Client: The target is a copper-binding protein from Actinomycetes, or possibly one domain of it: MALAASISMAGVVSGCGSPDSAAPEAPTGPVVQVANMAYAPATLTVTAGDTVTWNFDDRGVTHDVVGVGAAKSVLRSRLMQTGTFTYTFTEPGTYEYTCSLHPEMTGTVVVTP

The starting binder is a nanobody: QVQLVESGGRLVQTGGSLRLSCAASGDTDLIELVGWFRQAPGKEREFVAAIVSRNGETYYADSVAGRFTISRDNAKNTVALQMNSLKPEDTAIYYCAALVDDGSDYYKHYWGQGTQVTVSS

Here is the predicted structure of the unmutated complex.
Amino acid sequence: MALAASISMAGVVSGCGSPDSAAPEAPTGPVVQVANMAYAPATLTVTAGDTVTWNFDDRGVTHDVVGVGAAKSVLRSRLMQTGTFTYTFTEPGTYEYTCSLHPEMTGTVVVTP
Amino acid sequence: QVQLVESGGRLVQTGGSLRLSCAASGDTDLIELVGWFRQAPGKEREFVAAIVSRNGETYYADSVAGRFTISRDNAKNTVALQMNSLKPEDTAIYYCAALVDDGSDYYKHYWGQGTQVTVSS
Repeated sequence: MALAASISMAGVVSGCGSPDSAAPEAPTGPVVQVANMAYAPATLTVTAGDTVTWNFDDRGVTHDVVGVGAAKSVLRSRLMQTGTFTYTFTEPGTYEYTCSLHPEMTGTVVVTP
Repeated sequence: QVQLVESGGRLVQTGGSLRLSCAASGDTDLIELVGWFRQAPGKEREFVAAIVSRNGETYYADSVAGRFTISRDNAKNTVALQMNSLKPEDTAIYYCAALVDDGSDYYKHYWGQGTQVTVSS
């Protein structure tokens, strides 16, 4: 009996969707929590080249990440109740964003060289 | 500027259905998204459903998914919320809101006056 049978203990990886659609990888870089009607931390400082992950977990409340000002053409997630949105910042600058459903929710990513 | 007027709220019995309507006027071509929100006495306003203007994608709060349907009629500049299998917990003032992109750096939000929905047991 070939070993192939045990290989599928990788049932955990049978997703396939690929593209990054197997199991989502755990975030390894800076994380912004989207919870309690807020982005936490509200201001996050990263280095150019860093990938930031927004983790949506506000007990089923729908949010998004949409850039404003300089970030308006840069940050735009789907509306999400759970899951993650990621973006890799390559250019230094200050990137402000908000939730399209909850304008009082605001956040900022500061990207250093 | 965008003005929104809700209509259709009334008293219904548990298990009943009701259709709310939101009529938009003014700079309606600039609307990016129309949503329904609700607020019960003593609670915070909560999201119910939204429809994206450009592609018609719809989104629902978990508490209403499968029971409520949001739809739009661009010819009439209206967005409707069909509410089926109503429960006493759905009792609230329902608000229509629009997210508007007028070209400035920040999005604008416009709200209607609200319409009362009461679901009796």

Where does it sit?

Consultant: Numbering each chain sequentially, the site is mostly target loops, including V66 to G69, R76 to Q81 and S100 to P103, plus helical K72. The binder's CDR3 runs along V68, G69 and K72, while its L33, F37 and F47 cover target L101. All structures and outcomes here are computed, and none comes from an assay.

Client: The first trial is Y59N, in the binder's CDR2. Good or bad for binding?

Consultant: Good, by prediction. Tyrosine simply rests on target L79. Asparagine keeps that contact and hydrogen-bonds to target T62 and Q81, so its amide probably suits this polar rim better. This becomes the incumbent, the design to beat.

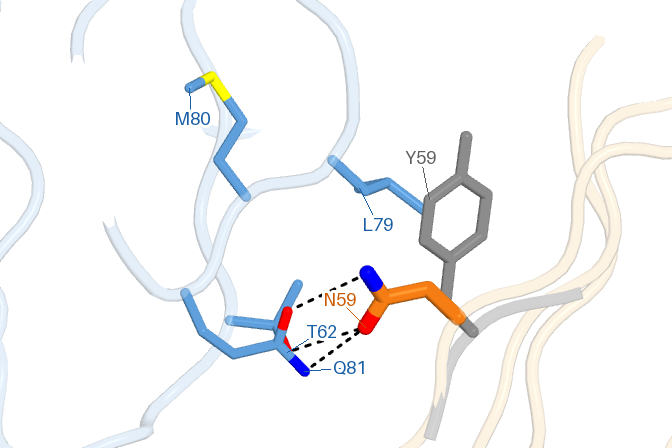
Y59N beside target T62, L79 and Q81, with the old side chain gray, the new one orange and target residues blue. The close-ups each come from a single predicted structure, whose polar contacts are dashed; some don't hold up in repeat predictions, and the text doesn't count them.

Client: Does N59W strengthen the hold?

Consultant: No, predicted binding gets much weaker. Tryptophan lies against target T62 and L79 but forfeits asparagine's hydrogen bonds, and binder L33, F47 and E57 lose contacts too.

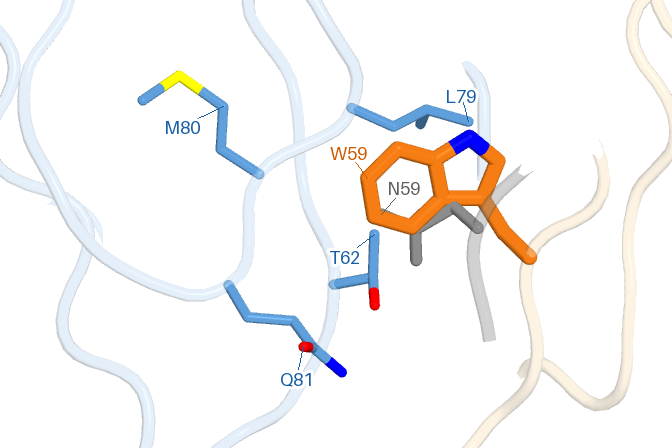
N59W with target T62, L79 and Q81.

Client: Does Y107H, in CDR3, reduce the hold?

Consultant: Yes, the modelled hold drops sharply. Tyrosine nestles against target V66, V68 and K72 and hydrogen-bonds to R76. With histidine's smaller ring, no reliable binding arrangement emerges.

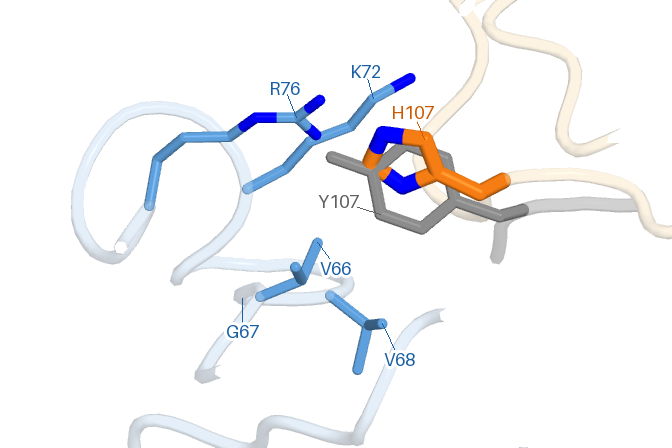
Y107H near target V66, V68, K72 and R76.

Client: And Y107Q, good or bad?

Consultant: Very bad, computationally. Glutamine can form hydrogen bonds, yet the binder again has no convincing placement. Those target valines may need tyrosine's broad ring.

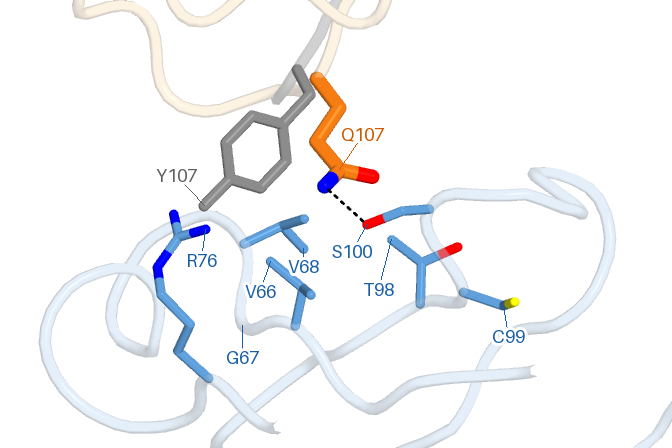
Y107Q near target V66, V68 and R76.

Client: Does N59S tighten binding?

Consultant: No, it is expected to weaken it. Serine retains target T62 and L79 but seems too short for Q81, which hydrogen-bonds to binder D62 instead. Binder Y107 also loses touch with target V68.

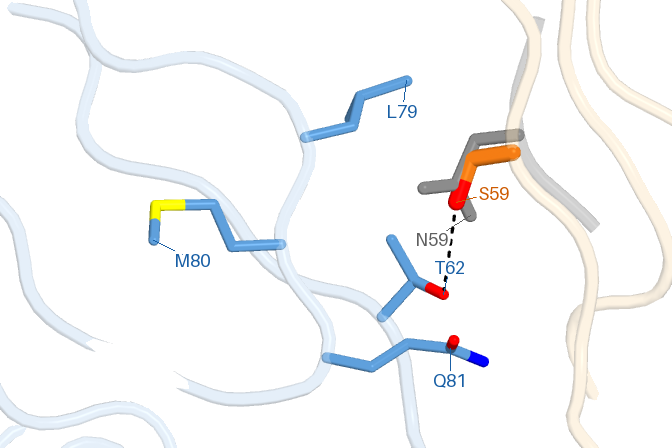
N59S with target T62, L79 and Q81.

Client: Does S104T, in CDR3, loosen the grip?

Consultant: No, the predicted grip is about the same. Both residues hydrogen-bond to target K72 through their backbone, so the added methyl apparently matters little. The incumbent keeps serine.

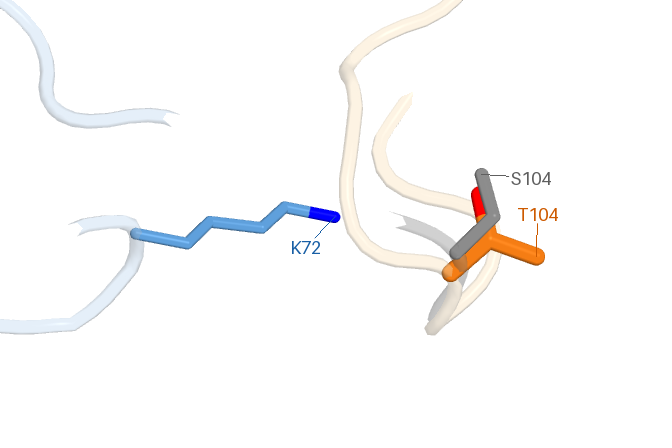
S104T beside target K72.

Client: Is E57W, in CDR2, good or bad?

Consultant: Very bad, in the prediction. Glutamate lies along target R78 and forms a salt bridge with it. Tryptophan trades that charge for bulk, and either change could explain why no dependable pose results.

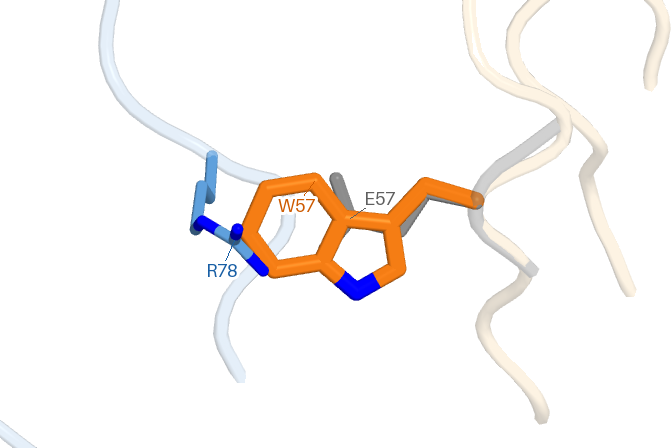
E57W laid onto the incumbent's pose, beside target R78.

Client: Does D105T, in CDR3, strengthen binding?

Consultant: Yes, predicted binding is stronger. Threonine keeps the backbone-to-backbone hydrogen bond with target G69, though not aspartate's packing there. Its neighbours gain: binder D101 settles against target K72, Y106 against E96, and Y107 bonds to the G67 backbone. The branched side chain may shape the loop more favorably. The incumbent now carries N59 and T105.

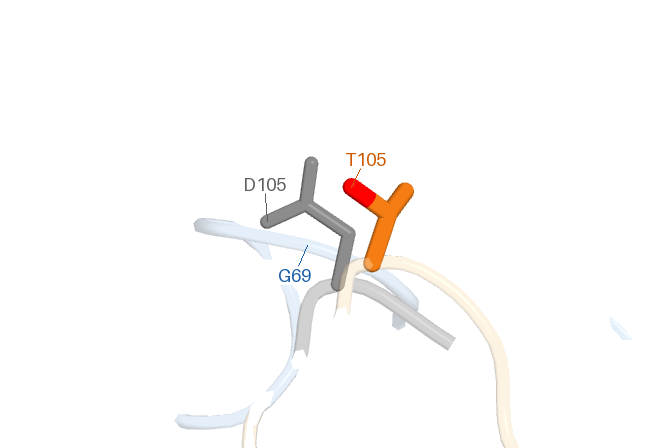
D105T beside target G69.

Client: Does N59Y, restoring the starting residue, reduce the hold?

Consultant: Yes, the computed hold falls steeply. Asparagine here hydrogen-bonds to target T62, Q81 and the L79 backbone, while tyrosine yields no trustworthy pose. The starting design does dock with tyrosine, so the contacts don't fully explain this severity.

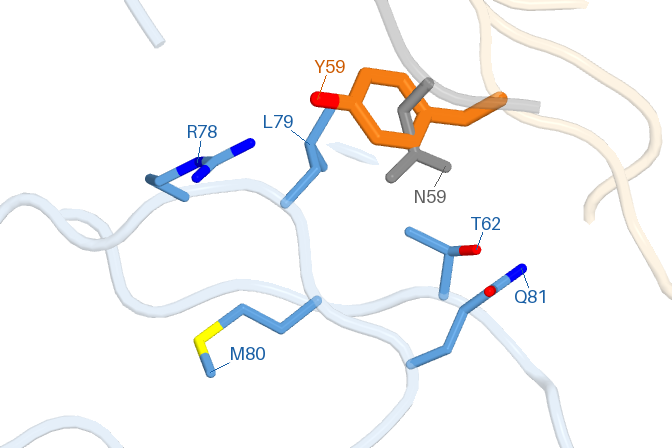
N59Y with target T62, L79 and Q81.

Client: Good or bad: Y106S, in CDR3?

Consultant: Predicted to be very bad. Tyrosine leans on target V68 and E96 and hydrogen-bonds to the latter, whereas serine only grazes V68 and K72. Binder D101 and Y107 shed contacts too, suggesting the ring braces the loop.

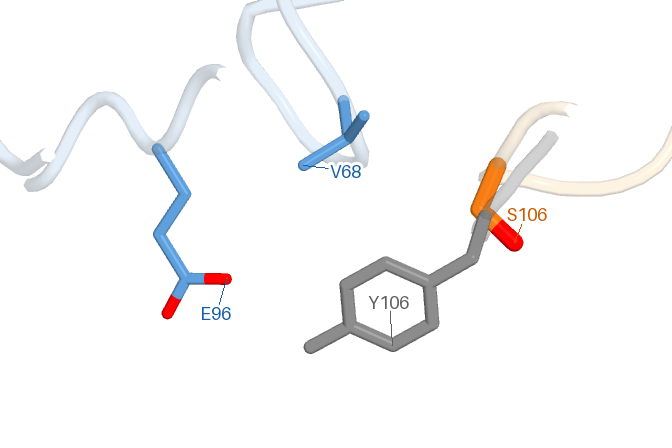
Y106S with target V68 and E96.

Client: Does Y107K improve the hold?

Consultant: No, modelled binding is far weaker, with no credible pose. Tyrosine now spans target V66, V68, K72 and T98 and bonds to the G67 backbone. Like histidine and glutamine, lysine lacks that large flat surface, and it may also repel K72.

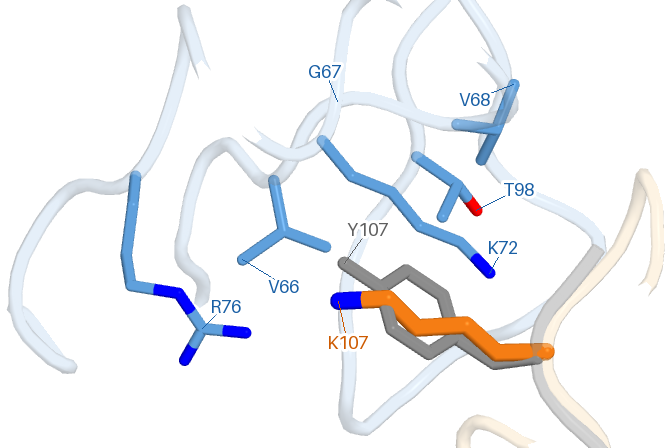
Y107K laid onto the incumbent's pose, near target V66, V68, K72 and T98.

Client: Does A50Y, in CDR2, weaken binding?

Consultant: Yes, greatly, by prediction. Alanine just brushes target L79, and with tyrosine the binder cannot be placed confidently. There is probably no room for a ring.

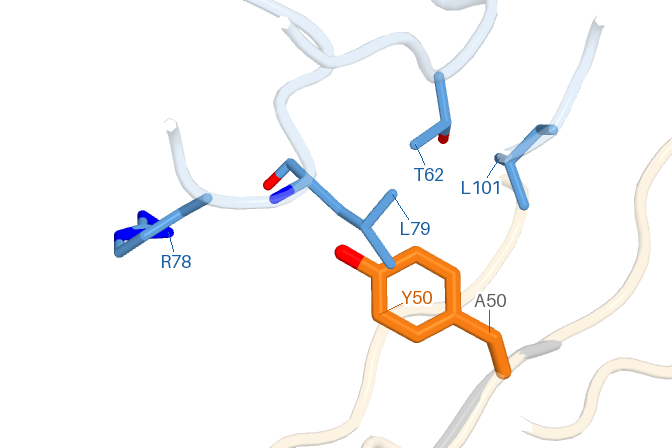
A50Y laid onto the incumbent's pose, near target T62, L79 and L101.

Client: Is H109Y, in CDR3, good or bad?

Consultant: Very bad, as modelled. Histidine hydrogen-bonds to the target's S100 backbone and sits against P103. Tyrosine keeps both, adding a bond to the C99 backbone and packing against S100. The contacts don't explain the loss.

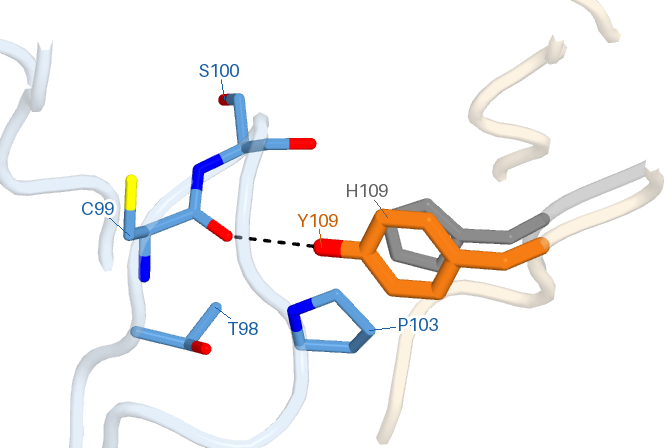
H109Y with target C99, S100 and P103.

Client: Does D101S, in CDR3, give a firmer grip?

Consultant: No, the expected grip is weaker. Aspartate forms a salt bridge with target K72, while serine finds no lasting partner. The binder shifts, gaining some contacts but losing its E57 bridge to target R78, so the K72 pairing probably helps fix its position.

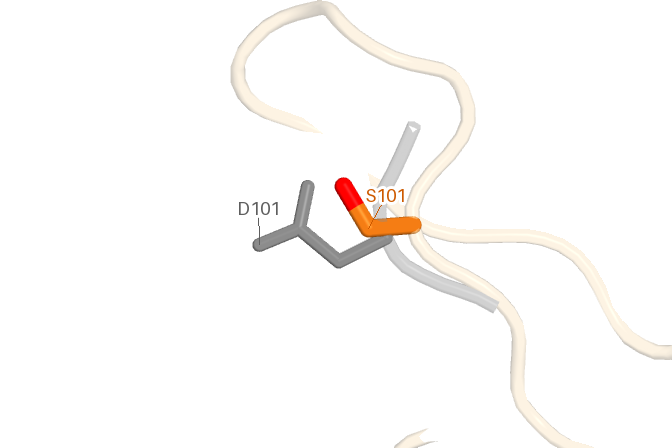
D101S, with the old binder laid onto the new pose and no target residue close enough to draw.

Client: Does L99K, in CDR3, reduce the hold?

Consultant: No, the predicted hold becomes firmer. Leucine only presses against target S100, whereas lysine does so and adds a hydrogen bond. That may outweigh two costs at target R76: a lost salt bridge from binder E32, and the like charge of binder R54 close by. K99 joins the incumbent.

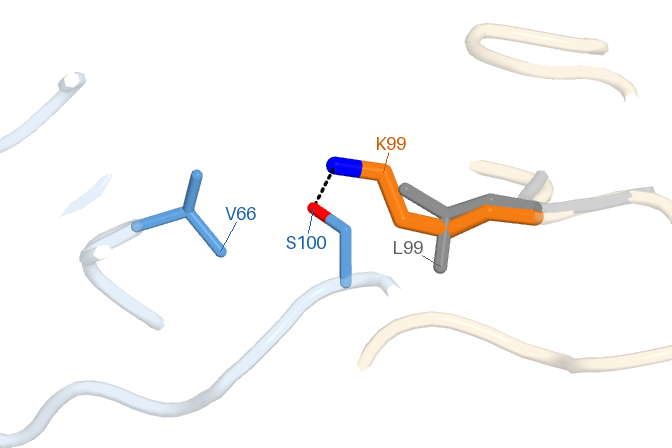
L99K with target V66 and S100.

Client: Good or bad: G103A, in CDR3?

Consultant: Very bad, in the prediction. Both residues merely skim target K72, so contacts offer no explanation. The loop may need a backbone shape that glycine adopts more easily.

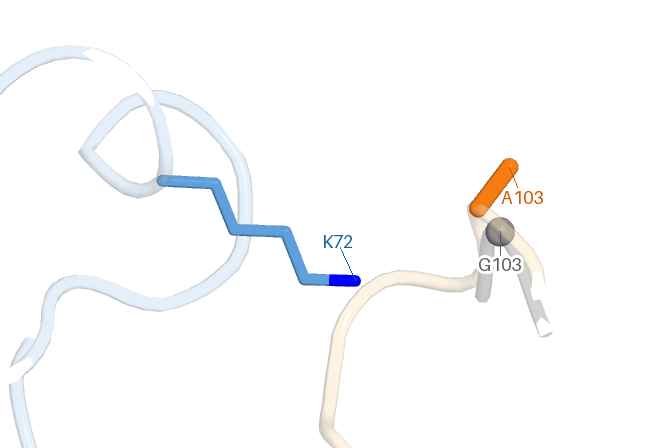
G103A beside target K72.

Client: Which design is best overall?

Consultant: The one combining Y59N, D105T and L99K, predicted to bind far better than the start, with a confidently modelled interface: QVQLVESGGRLVQTGGSLRLSCAASGDTDLIELVGWFRQAPGKEREFVAAIVSRNGETNYADSVAGRFTISRDNAKNTVALQMNSLKPEDTAIYYCAAKVDDGSTYYKHYWGQGTQVTVSS

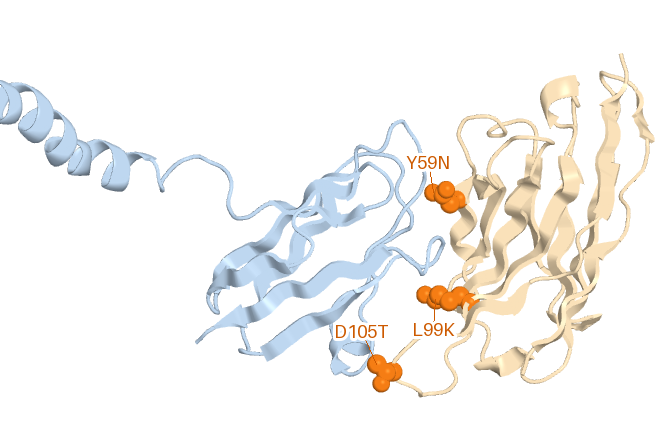
The final complex, target pale blue and binder pale orange, with side chains that differ from the start as orange spheres.

Client: So what does this target want from a binder?

Consultant: The predictions favor binder tyrosines at 106 and 107, covering the target's V66 and V68 patch and reaching E96 and the G67 backbone. They favor asparagine at 59 for target T62, L79 and Q81, aspartate at 101 for K72, and lysine at 99 for S100. Binder 104 and 105 bond through their backbones, with serine or threonine acceptable at 104 and threonine preferred to aspartate at 105. Binder L33, F37 and F47 give target L101 hydrophobic cover throughout, though no trial tests them.

They argue against large aromatics at binder 50, 57 or 59, giving up either tyrosine, replacing H109 with tyrosine, and adding even a methyl to the binder's G103.